Student: The target is a DUF1462 family protein from Ignavibacteria, possibly just one domain of it: MQSKIKLQIFGMPIAACDENKTWRAASNMVFRKITDKFGSIVECEYIELYSPESFSHSEVMKLLKENNEKPPYIFINNELVKSNGKLSERVIITEIEKVFLINTKGNT

The starting design is a 75-residue minibinder: HHAAAAASQREKRRRERRLLRELEELQREYARVVAAIAKRGSSSSEDRAELQAEIERLEKRMEDLFDEIEEVKQQ

Predicted starting complex, target first:
Amino acid sequence: MQSKIKLQIFGMPIAACDENKTWRAASNMVFRKITDKFGSIVECEYIELYSPESFSHSEVMKLLKENNEKPPYIFINNELVKSNGKLSERVIITEIEKVFLINTKGNT
Amino acid sequence: HHAAAAASQREKRRRERRLLRELEELQREYARVVAAIAKRGSSSSEDRAELQAEIERLEKRMEDLFDEIEEVKQQ
């Protein structure tokens, strides 16, 4: 049985994107590369902060309130792996590969 | 004992519904302000600053309301 990996990016709807692109558009470009590399084993989702959907994610709302970690927030399997800064497919691929290493302990 | 417990649960449910309606109203207003900022683009910096301040106020209110809803759930 094959375990799915969940990749979620939570981004601001406004103003945080300094490259004349929305965080949604930037996230979708990253998701395309992740899907090209890993196929359907990684499920990708963008969630807009302060949308109704975002409020169902209590840890994300805690991050927003505490304001110590700035968006965008990148979650893999419900754990925060990266925040604040540009979305980097290289960093995200590395974090996904760490999950695969855990699943294949002892392999070379 | 039963009557008091039932009354307490009805009050909890009424408060939770009120808070969720308020959150929904705030989310609609937030969406309107976000759309207004996007529509203006590079218009007057004073107008942008006013809308951005409203955004921050709404974000704070929604965060506070979310906290209140979570408190009600834990009662």
């Amino acid at each position: 049985m094959q375990s799915k990996i969940k990749l979620q990016i939570f981004g601001m709807p406004i103003a945080a994107c300094d490259e004349n692109k929305t965080w949604r558009a930037a996230s979708n470009m990253v998701f395309r590369k992740i899907t090209d590399k890993f196929g359907s084993i990684v499920e990708c989702e963008y969630i807009e902060l302060y949308s109704p959907e975002s409020f169902s994610h209590s840890e994300v709302m805690k991050l927003l309130k505490e304001n110590n970690e700035k968006p965008p927030y990148i979650f893999i399997n419900n754990e925060l792996v990266k925040s604040n800064g540009k979305l980097s497919e290289r960093v995200i691929i590395t974090e996904i590969e760490k999950v695969f290493l855990i699943n294949t302990k002892g392999n070379t | 004992h039963h009557a008091a417990a039932a009354a307490s649960q009805r009050e909890k449910r009424r408060r939770e519904r009120r808070l969720l309606r308020e959150l929904e109203e705030l989310q609609r207003e937030y969406a309107r302000v976000v759309a207004a900022i996007a529509k203006r683009g590079s218009s007057s910096s004073e107008d942008r600053a006013e809308l951005q301040a409203e955004i921050e106020r709404l974000e704070k209110r929604m965060e506070d309301l979310f906290d209140e809803i979570e408190e009600v759930k834990q009662q």

How does it sit?

Tutor: It lays two helices against the target. On the first, Leu23, Gln27, Tyr30 and Val34 cover the target's Phe55 and its loop residues Pro13, Ile14, Tyr50 and Pro52. On the second, Glu59, Met62, Glu63, Phe66 and Asp67 run from the target's Tyr50 to the helix bearing Phe55, Met61 and Lys65. Every structure and binding effect here is computed, not measured. Each variant is compared with the baseline, the best design so far.

Student: The binder's Leu23 rests on the target's Phe55. Does predicted binding rise after Leu23Val?

Tutor: No, it falls, and the variant has no reliable placement on the target. Perhaps the shorter valine cannot reach Phe55 well in this arrangement.

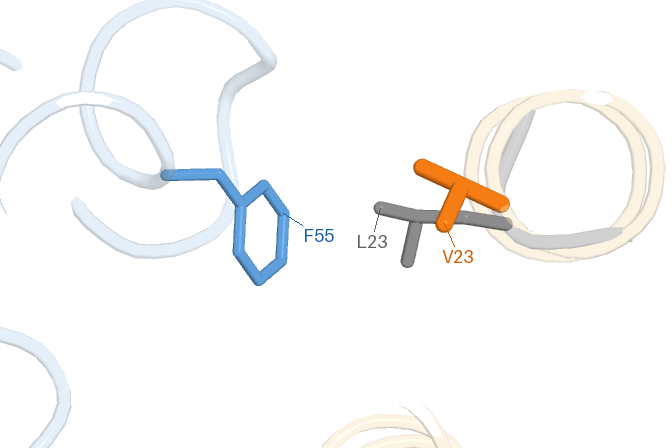
Leu23Val laid onto the earlier design's pose by the target's Phe55, with the old side chain gray, the new one orange and target residues blue. Throughout, dashed lines are the polar contacts of just the one model drawn; the discussion ignores those that don't recur across predictions.

Student: Glu63 hydrogen-bonds to the target's Tyr50 and touches Lys65. Keep or toss Glu63Leu?

Tutor: Keep; predicted binding improves greatly, making this the baseline. Leucine lies against the target's Tyr50, Leu64 and Lys65, and the binder's Asp64 gains a salt bridge to Lys65. A hydrocarbon side chain probably suits this greasy patch better than a carboxylate, which is costly to strip of water.

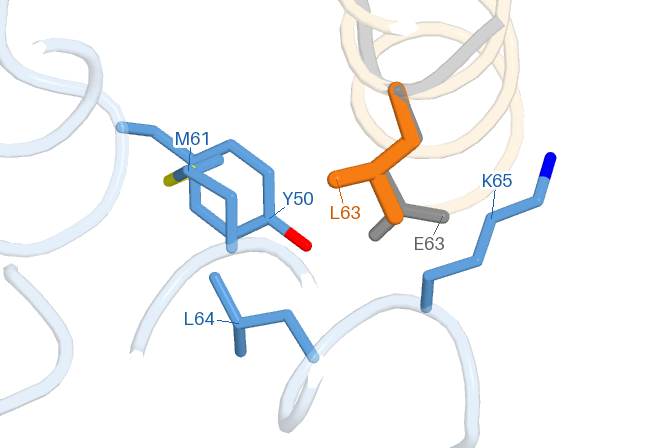
Glu63Leu with the target's Tyr50, Met61, Leu64 and Lys65.

Student: On the target, Leu23 meets Phe55, Val34 meets Pro13 and Ile14, Gln52 grazes Ile14, and Met62 covers Tyr50 and Phe55. Is Leu23Tyr + Val34Ile + Gln52Phe + Met62Trp predicted to bind better or worse?

Tutor: Far worse. Tyr23 adds the target's Pro52 and Trp62 adds Met61, but Ile34 only brushes Ile14 and Phe52 finds no lasting partner. The binder's Ile37 and Ile55 also leave Ile14, and Leu63 leaves Tyr50. The added bulk may pry the binder off these loops, though no one change can be blamed.

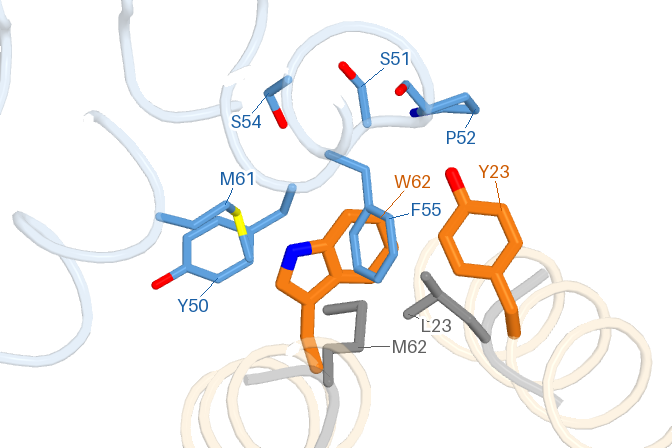
Met62Trp and Leu23Tyr with the target's Tyr50, Pro52, Phe55 and Met61.

Student: Ile55 leans on the target's Ile14. Does modelled binding rise after Ile55Val?

Tutor: No, it stays about flat, and the baseline stands. Valine still reaches Ile14, so the extra carbon seems dispensable.

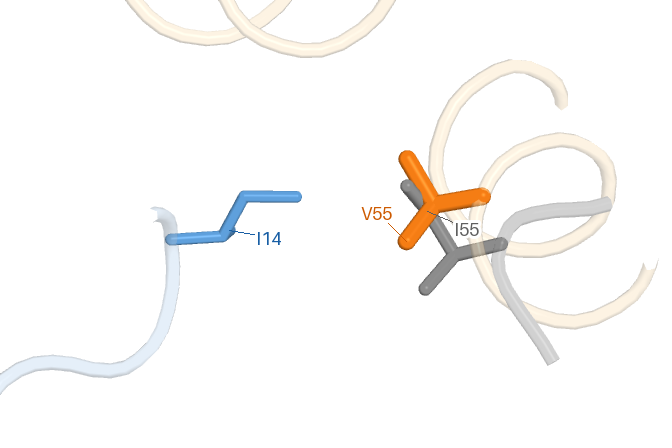
Ile55Val beside the target's Ile14.

Student: Glu59 touches the target's Tyr50, Asp64 and Asp67 pair with its Lys65, and Phe66 covers its Phe55, Ser58 and Met61. Keep or toss Glu59Phe + Asp64Glu + Phe66Trp + Asp67Val?

Tutor: Toss; predicted binding worsens. Phe59 spreads over the target's Met12, Pro13 and Tyr50, and Trp66 meets Phe55, Met61 and Lys62. But Glu64 drifts free and Val67 merely touches Lys65, so the salt bridges are gone. That may contribute, as may Val34 leaving the target's Ile14 and Leu63 leaving Tyr50.

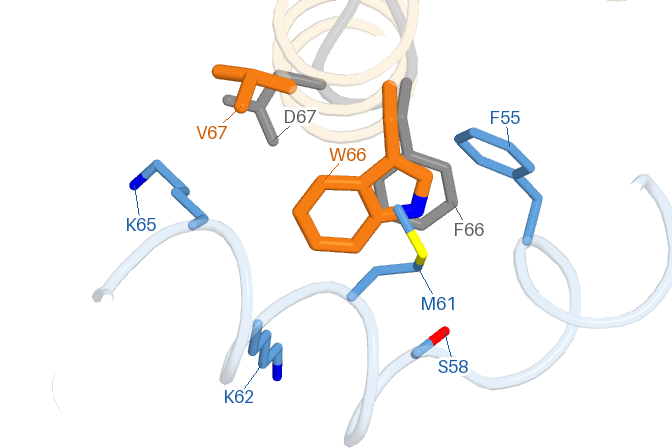
Phe66Trp and Asp67Val with the target's Phe55, Ser58, Met61, Lys62 and Lys65.

Student: Leu23 and Phe66 share the target's Phe55, while Ile55 touches its Ile14 and Glu59 its Tyr50. Should Leu23Tyr + Ile55Met + Glu59Gln + Phe66Ala bind better or worse?

Tutor: Worse, by the prediction. Tyr23 adds the target's Pro52 and Gln59 keeps Tyr50, but Met55 only skims Met12. Ala66 retains just Phe55, and Asp64 loses its salt bridge. Uncovering the target's helix is one plausible cost among several.

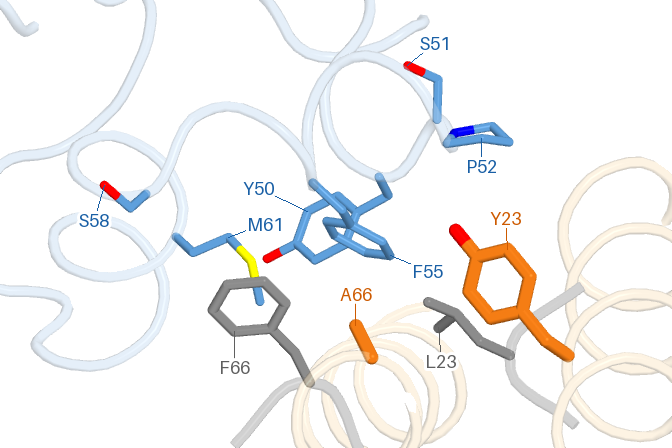
Phe66Ala and Leu23Tyr with the target's Pro52, Phe55, Ser58 and Met61.

Student: Tyr30 lies across the target's Pro13 and Tyr50, Leu23 and Met62 meet its Phe55, and Asp64 pairs with its Lys65. Does predicted binding rise after Leu23Phe + Tyr30Lys + Met62Ala + Asp64Glu?

Tutor: No, it falls sharply, with no trustworthy bound arrangement. Alanine at 62 could leave a hollow between the target's Tyr50 and Phe55, but the changes cannot be separated.

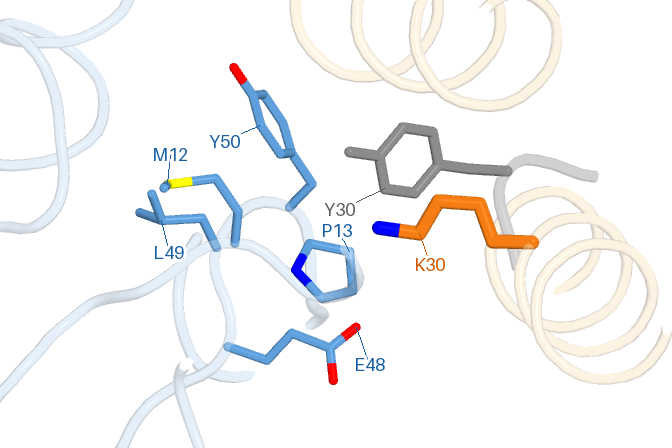
Tyr30Lys with the target's Met12, Pro13, Glu48, Leu49 and Tyr50.

Student: Ala31 and Ile69 have no regular partner. Met62 covers the target's Tyr50 and Phe55, and Phe66 its Phe55, Ser58 and Met61. Keep or toss Ala31Arg + Met62Tyr + Phe66Trp + Ile69Ser?

Tutor: Keep; predicted binding improves, and all four enter the baseline. The binder shifts. Arg31 forms a salt bridge with the target's Glu48. Tyr62 nestles among Tyr50, Ser51, Phe55 and Met61, hydrogen-bonding to Ser54 and the backbone of Ser51 and Phe55. Trp66 extends to Lys65, and Ser69 touches Phe55.

Elsewhere, Gln27 bonds to the target's Glu48, Leu23 reaches Pro52 and Leu65 reaches Phe55, while Ile37 and Ile55 leave Ile14 and Leu63 leaves Tyr50. Tyrosine's ring and hydroxyl seem apt for a partly polar hollow, but the credit belongs to the set.

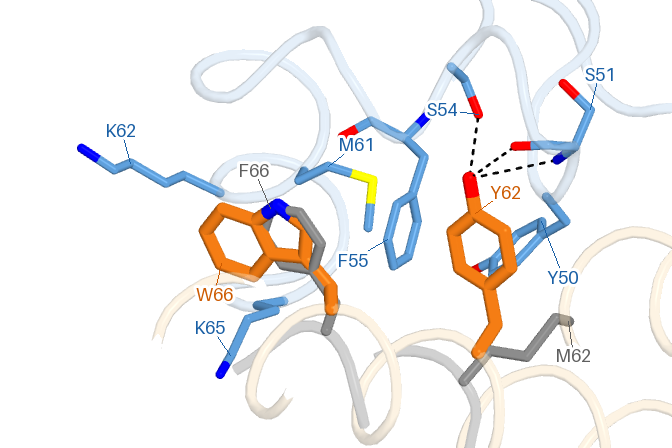
Met62Tyr and Phe66Trp with the target's Tyr50, Ser51, Ser54, Phe55, Met61 and Lys65.

Student: Leu23 now touches the target's Pro52 and Phe55. Is Leu23Tyr alone predicted to bind better or worse?

Tutor: Far worse. Tyrosine keeps those contacts and hydrogen-bonds to the target's Ser51 backbone, but Gln27 loses Glu48 and Leu65 loses Phe55. The large ring probably nudges its neighbors out of place.

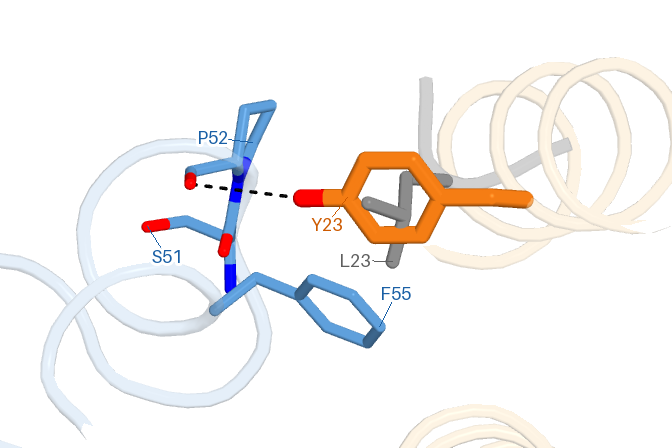
Leu23Tyr with the target's Ser51, Pro52 and Phe55.

Student: Tyr30 still lies on the target's Pro13 and Tyr50. Does computed binding rise after Tyr30Lys alone?

Tutor: No, it stays about level, so tyrosine remains. Lysine touches the target's Tyr50, bonds to the backbone of Leu49 and Tyr50, and forms a salt bridge with Glu48, which Arg31 gives up. Gains and losses apparently cancel.

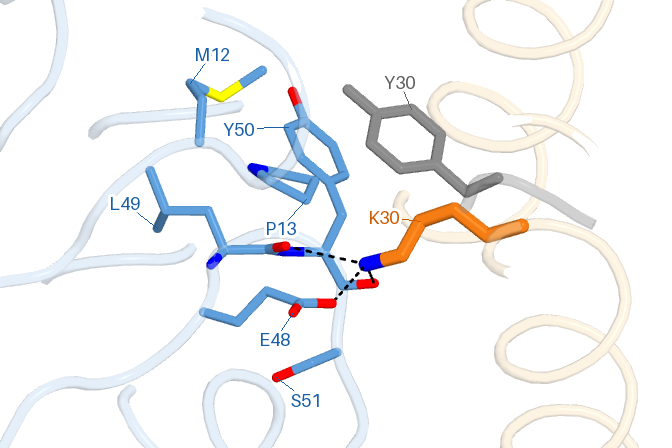
Tyr30Lys with the target's Pro13, Glu48, Leu49 and Tyr50.

Student: Glu59 rests against the target's Tyr50. Keep or toss Glu59Leu?

Tutor: Toss; predicted binding worsens greatly. Leu59 still touches Tyr50 and adds a backbone hydrogen bond there. But Tyr62 trades its bonds to the target's Ser51 and Phe55 backbone for one to Tyr50, and that disturbance may be costly.

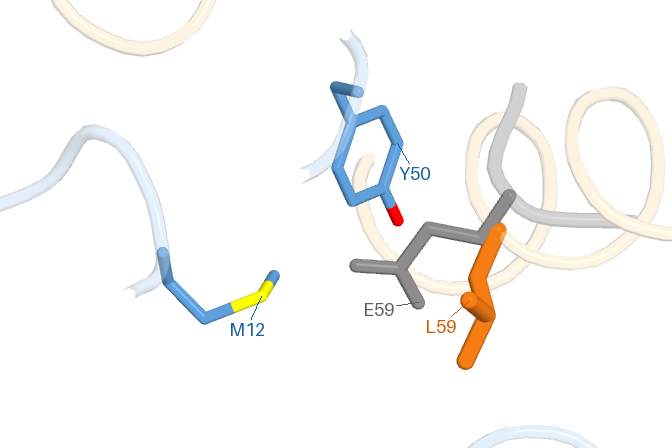
Glu59Leu with the target's Met12 and Tyr50.

Student: At that same contact with the target's Tyr50, should Glu59Arg bind better or worse?

Tutor: Far worse in the model. Arginine keeps Tyr50 and bonds to the target's Leu64 backbone, but Tyr62 stops pressing on Ser51 and Trp66 leaves Lys65. Its length or reversed charge may unsettle the second helix.

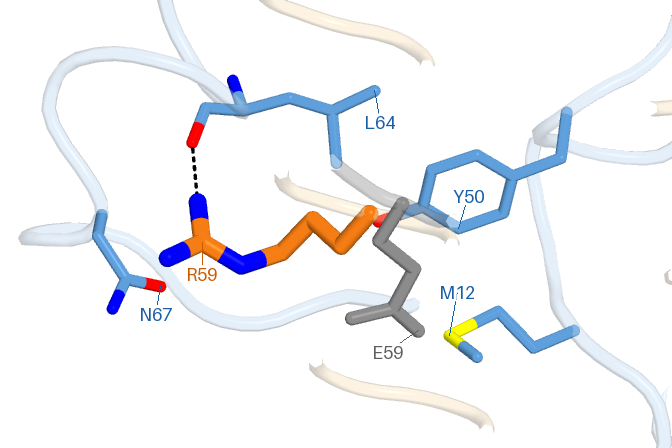
Glu59Arg with the target's Met12, Tyr50, Leu64 and Asn67.

Student: Does predicted binding rise with Glu59Ile, again beside the target's Tyr50?

Tutor: No, it falls. Isoleucine touches Tyr50 too, and the contacts do not explain the decline. Glutamate's charge or flexibility may matter.

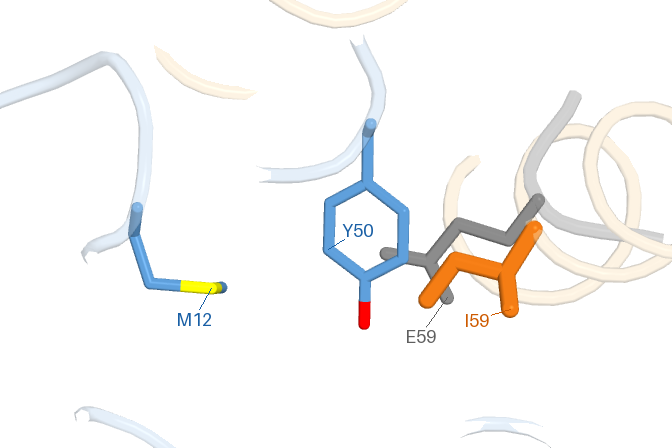
Glu59Ile with the target's Met12 and Tyr50.

Student: With Leu23 against the target's Pro52 and Phe55, keep or toss Leu23Val on this baseline?

Tutor: Keep; predicted binding improves, and this becomes the baseline. Valine holds both contacts, and the binder's Glu24 now reaches Pro52. The same change hurts the starting design, so the shifted pose plausibly brings this position close enough to favor a smaller side chain. That would also fit tyrosine's poor showing.

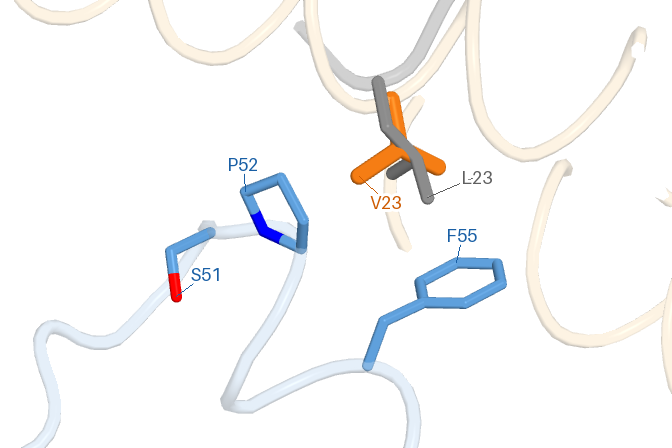
Leu23Val with the target's Ser51, Pro52 and Phe55.

Student: Gln27 bonds to the target's Glu48, Tyr62 bonds to its Ser51, Ser54 and Phe55, Trp66 spans its helix, and Ser69 touches its Phe55. Is Gln27Arg + Tyr62Trp + Trp66Phe + Ser69Trp predicted to bind better or worse?

Tutor: Far worse. Arg27 touches the target's Tyr50 and Ser51 without bonding to Glu48. Trp62 fills space but loses tyrosine's hydrogen bonds, Phe66 covers less helix, and Trp69 still meets only Phe55. The lost bonds may matter most, and a new salt bridge from Glu70 to the target's Lys65 does not compensate.

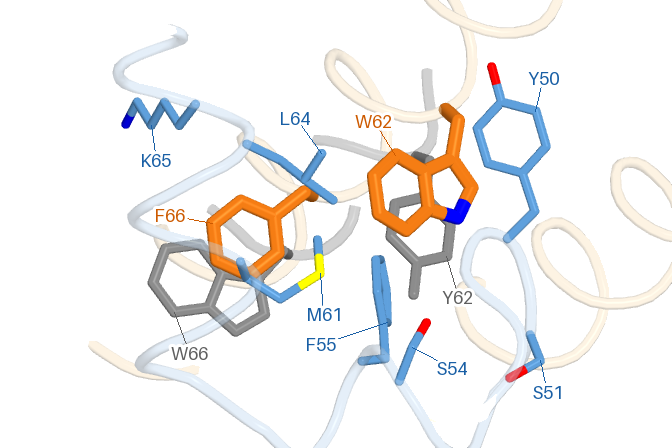
Tyr62Trp and Trp66Phe with the target's Tyr50, Ser51, Ser54, Phe55, Met61 and Lys65.

Student: Tyr30 covers the target's Pro13 and Tyr50, Arg31 pairs with its Glu48 close to its like-charged Arg24, and Leu65 and Ser69 touch its Phe55. Does modelled binding rise after Tyr30Phe + Arg31Ile + Leu65Tyr + Ser69Pro?

Tutor: No, it drops steeply, and no dependable pose emerges. Isoleucine cannot form the salt bridge and proline tends to break helices, though neither effect is isolated.

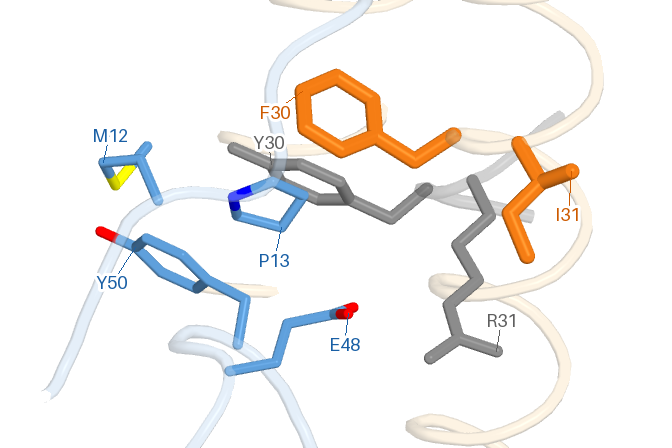
Arg31Ile and Tyr30Phe laid onto the earlier design's pose by the target's Met12, Pro13, Glu48 and Tyr50.

Student: Glu59 still touches the target's Tyr50. Keep or toss Glu59Thr?

Tutor: Toss; predicted binding worsens greatly. Threonine hydrogen-bonds to Tyr50, yet Tyr62 eases off the target's Ser51 and Ala38 leaves Ala15. Hydrophobic, positive and small polar replacements all lose here, suggesting that glutamate's charge and shape help seat the helix, although it shows no salt bridge to the target.

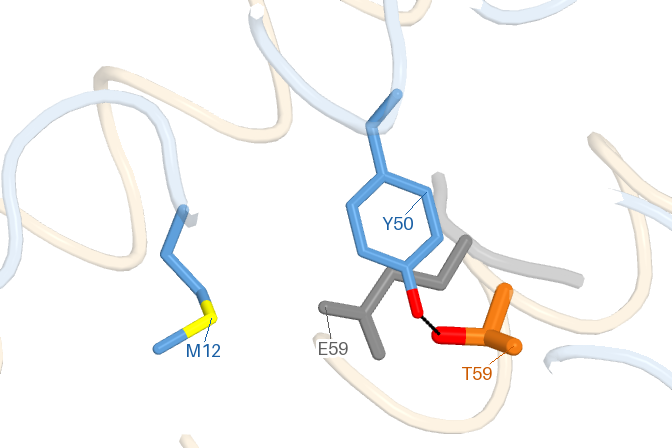
Glu59Thr with the target's Met12 and Tyr50.

Student: Glu71 makes no lasting contact with the target. Should Glu71Ala bind better or worse?

Tutor: Neither; predicted binding looks about equal, and the baseline stays. Alanine has no partner either, and it suits a helix.

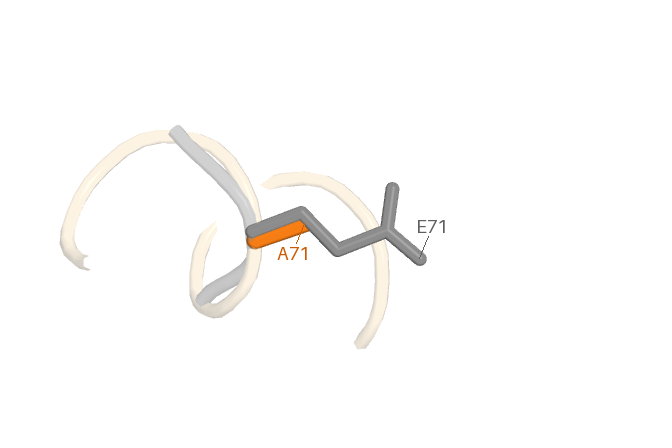
Glu71Ala, with no target residue close enough to draw.

Student: Glu24 touches the target's Pro52, Gln27 bonds to its Glu48, Glu59 meets its Tyr50, and Tyr62 bonds to its Ser51, Ser54 and Phe55. Does predicted binding rise after Glu24Arg + Gln27Met + Glu59Asp + Tyr62Phe?

Tutor: No, it falls heavily, leaving no credible placement. Phenylalanine lacks the hydroxyl and methionine the amide, which probably costs hydrogen bonds, but the other changes may share the blame.

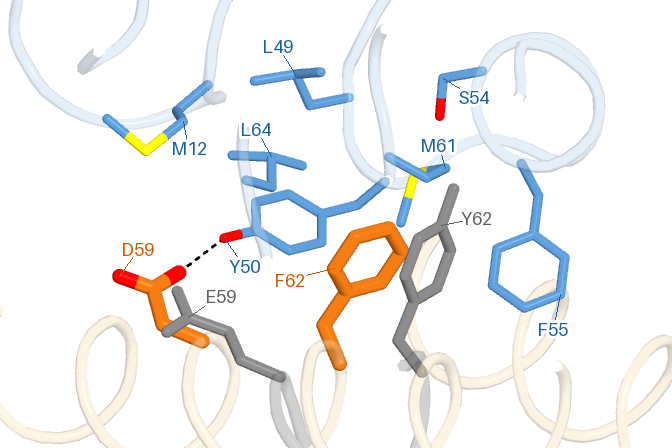
Tyr62Phe and Glu59Asp with the target's Met12, Tyr50, Ser54, Phe55 and Met61.

Student: Which design comes out best overall?

Tutor: The one carrying Leu23Val + Ala31Arg + Met62Tyr + Glu63Leu + Phe66Trp + Ile69Ser. It is predicted to bind far better than the start, with a confidently modelled interface. Its sequence is: HHAAAAASQREKRRRERRLLREVEELQREYRRVVAAIAKRGSSSSEDRAELQAEIERLEKRYLDLWDESEEVKQQ

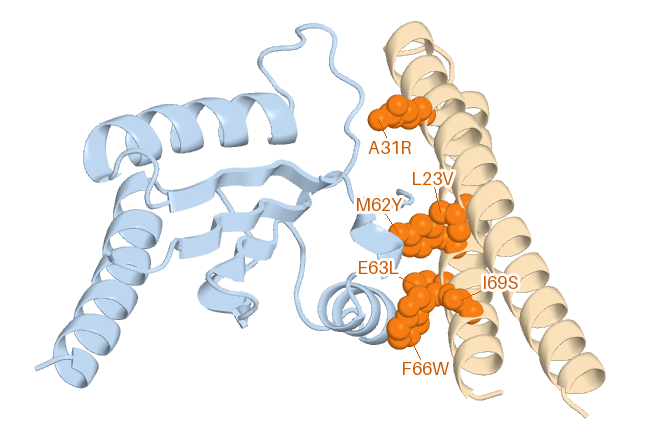
The whole final complex, with the target pale blue, the binder pale orange and the side chains that differ from the start as orange spheres.

Student: So what does this target want from a binder?

Tutor: The predictions favor close coverage of the target's Tyr50, Phe55 and Met61, edged with polar contacts. On the binder's second helix, that means tyrosine at 62 for packing and hydrogen bonds and tryptophan across the target's helix at 66, though both arrive in a group. It also means leucine at 63, glutamate at 59 and an aspartate at 67 facing the target's Lys65.

On the first helix, they favor compact valine at 23 in the final pose, with Gln27 and a positive side chain engaging the target's Glu48. Position 30 accepts tyrosine or lysine, and 71 tolerates alanine.

They disfavor a bulky ring at 23, replacing Glu59, and combinations that remove Tyr62's hydroxyl. Above all, they warn against gaining a contact by dislodging its neighbors, and against assuming that a change behaves the same once the pose shifts.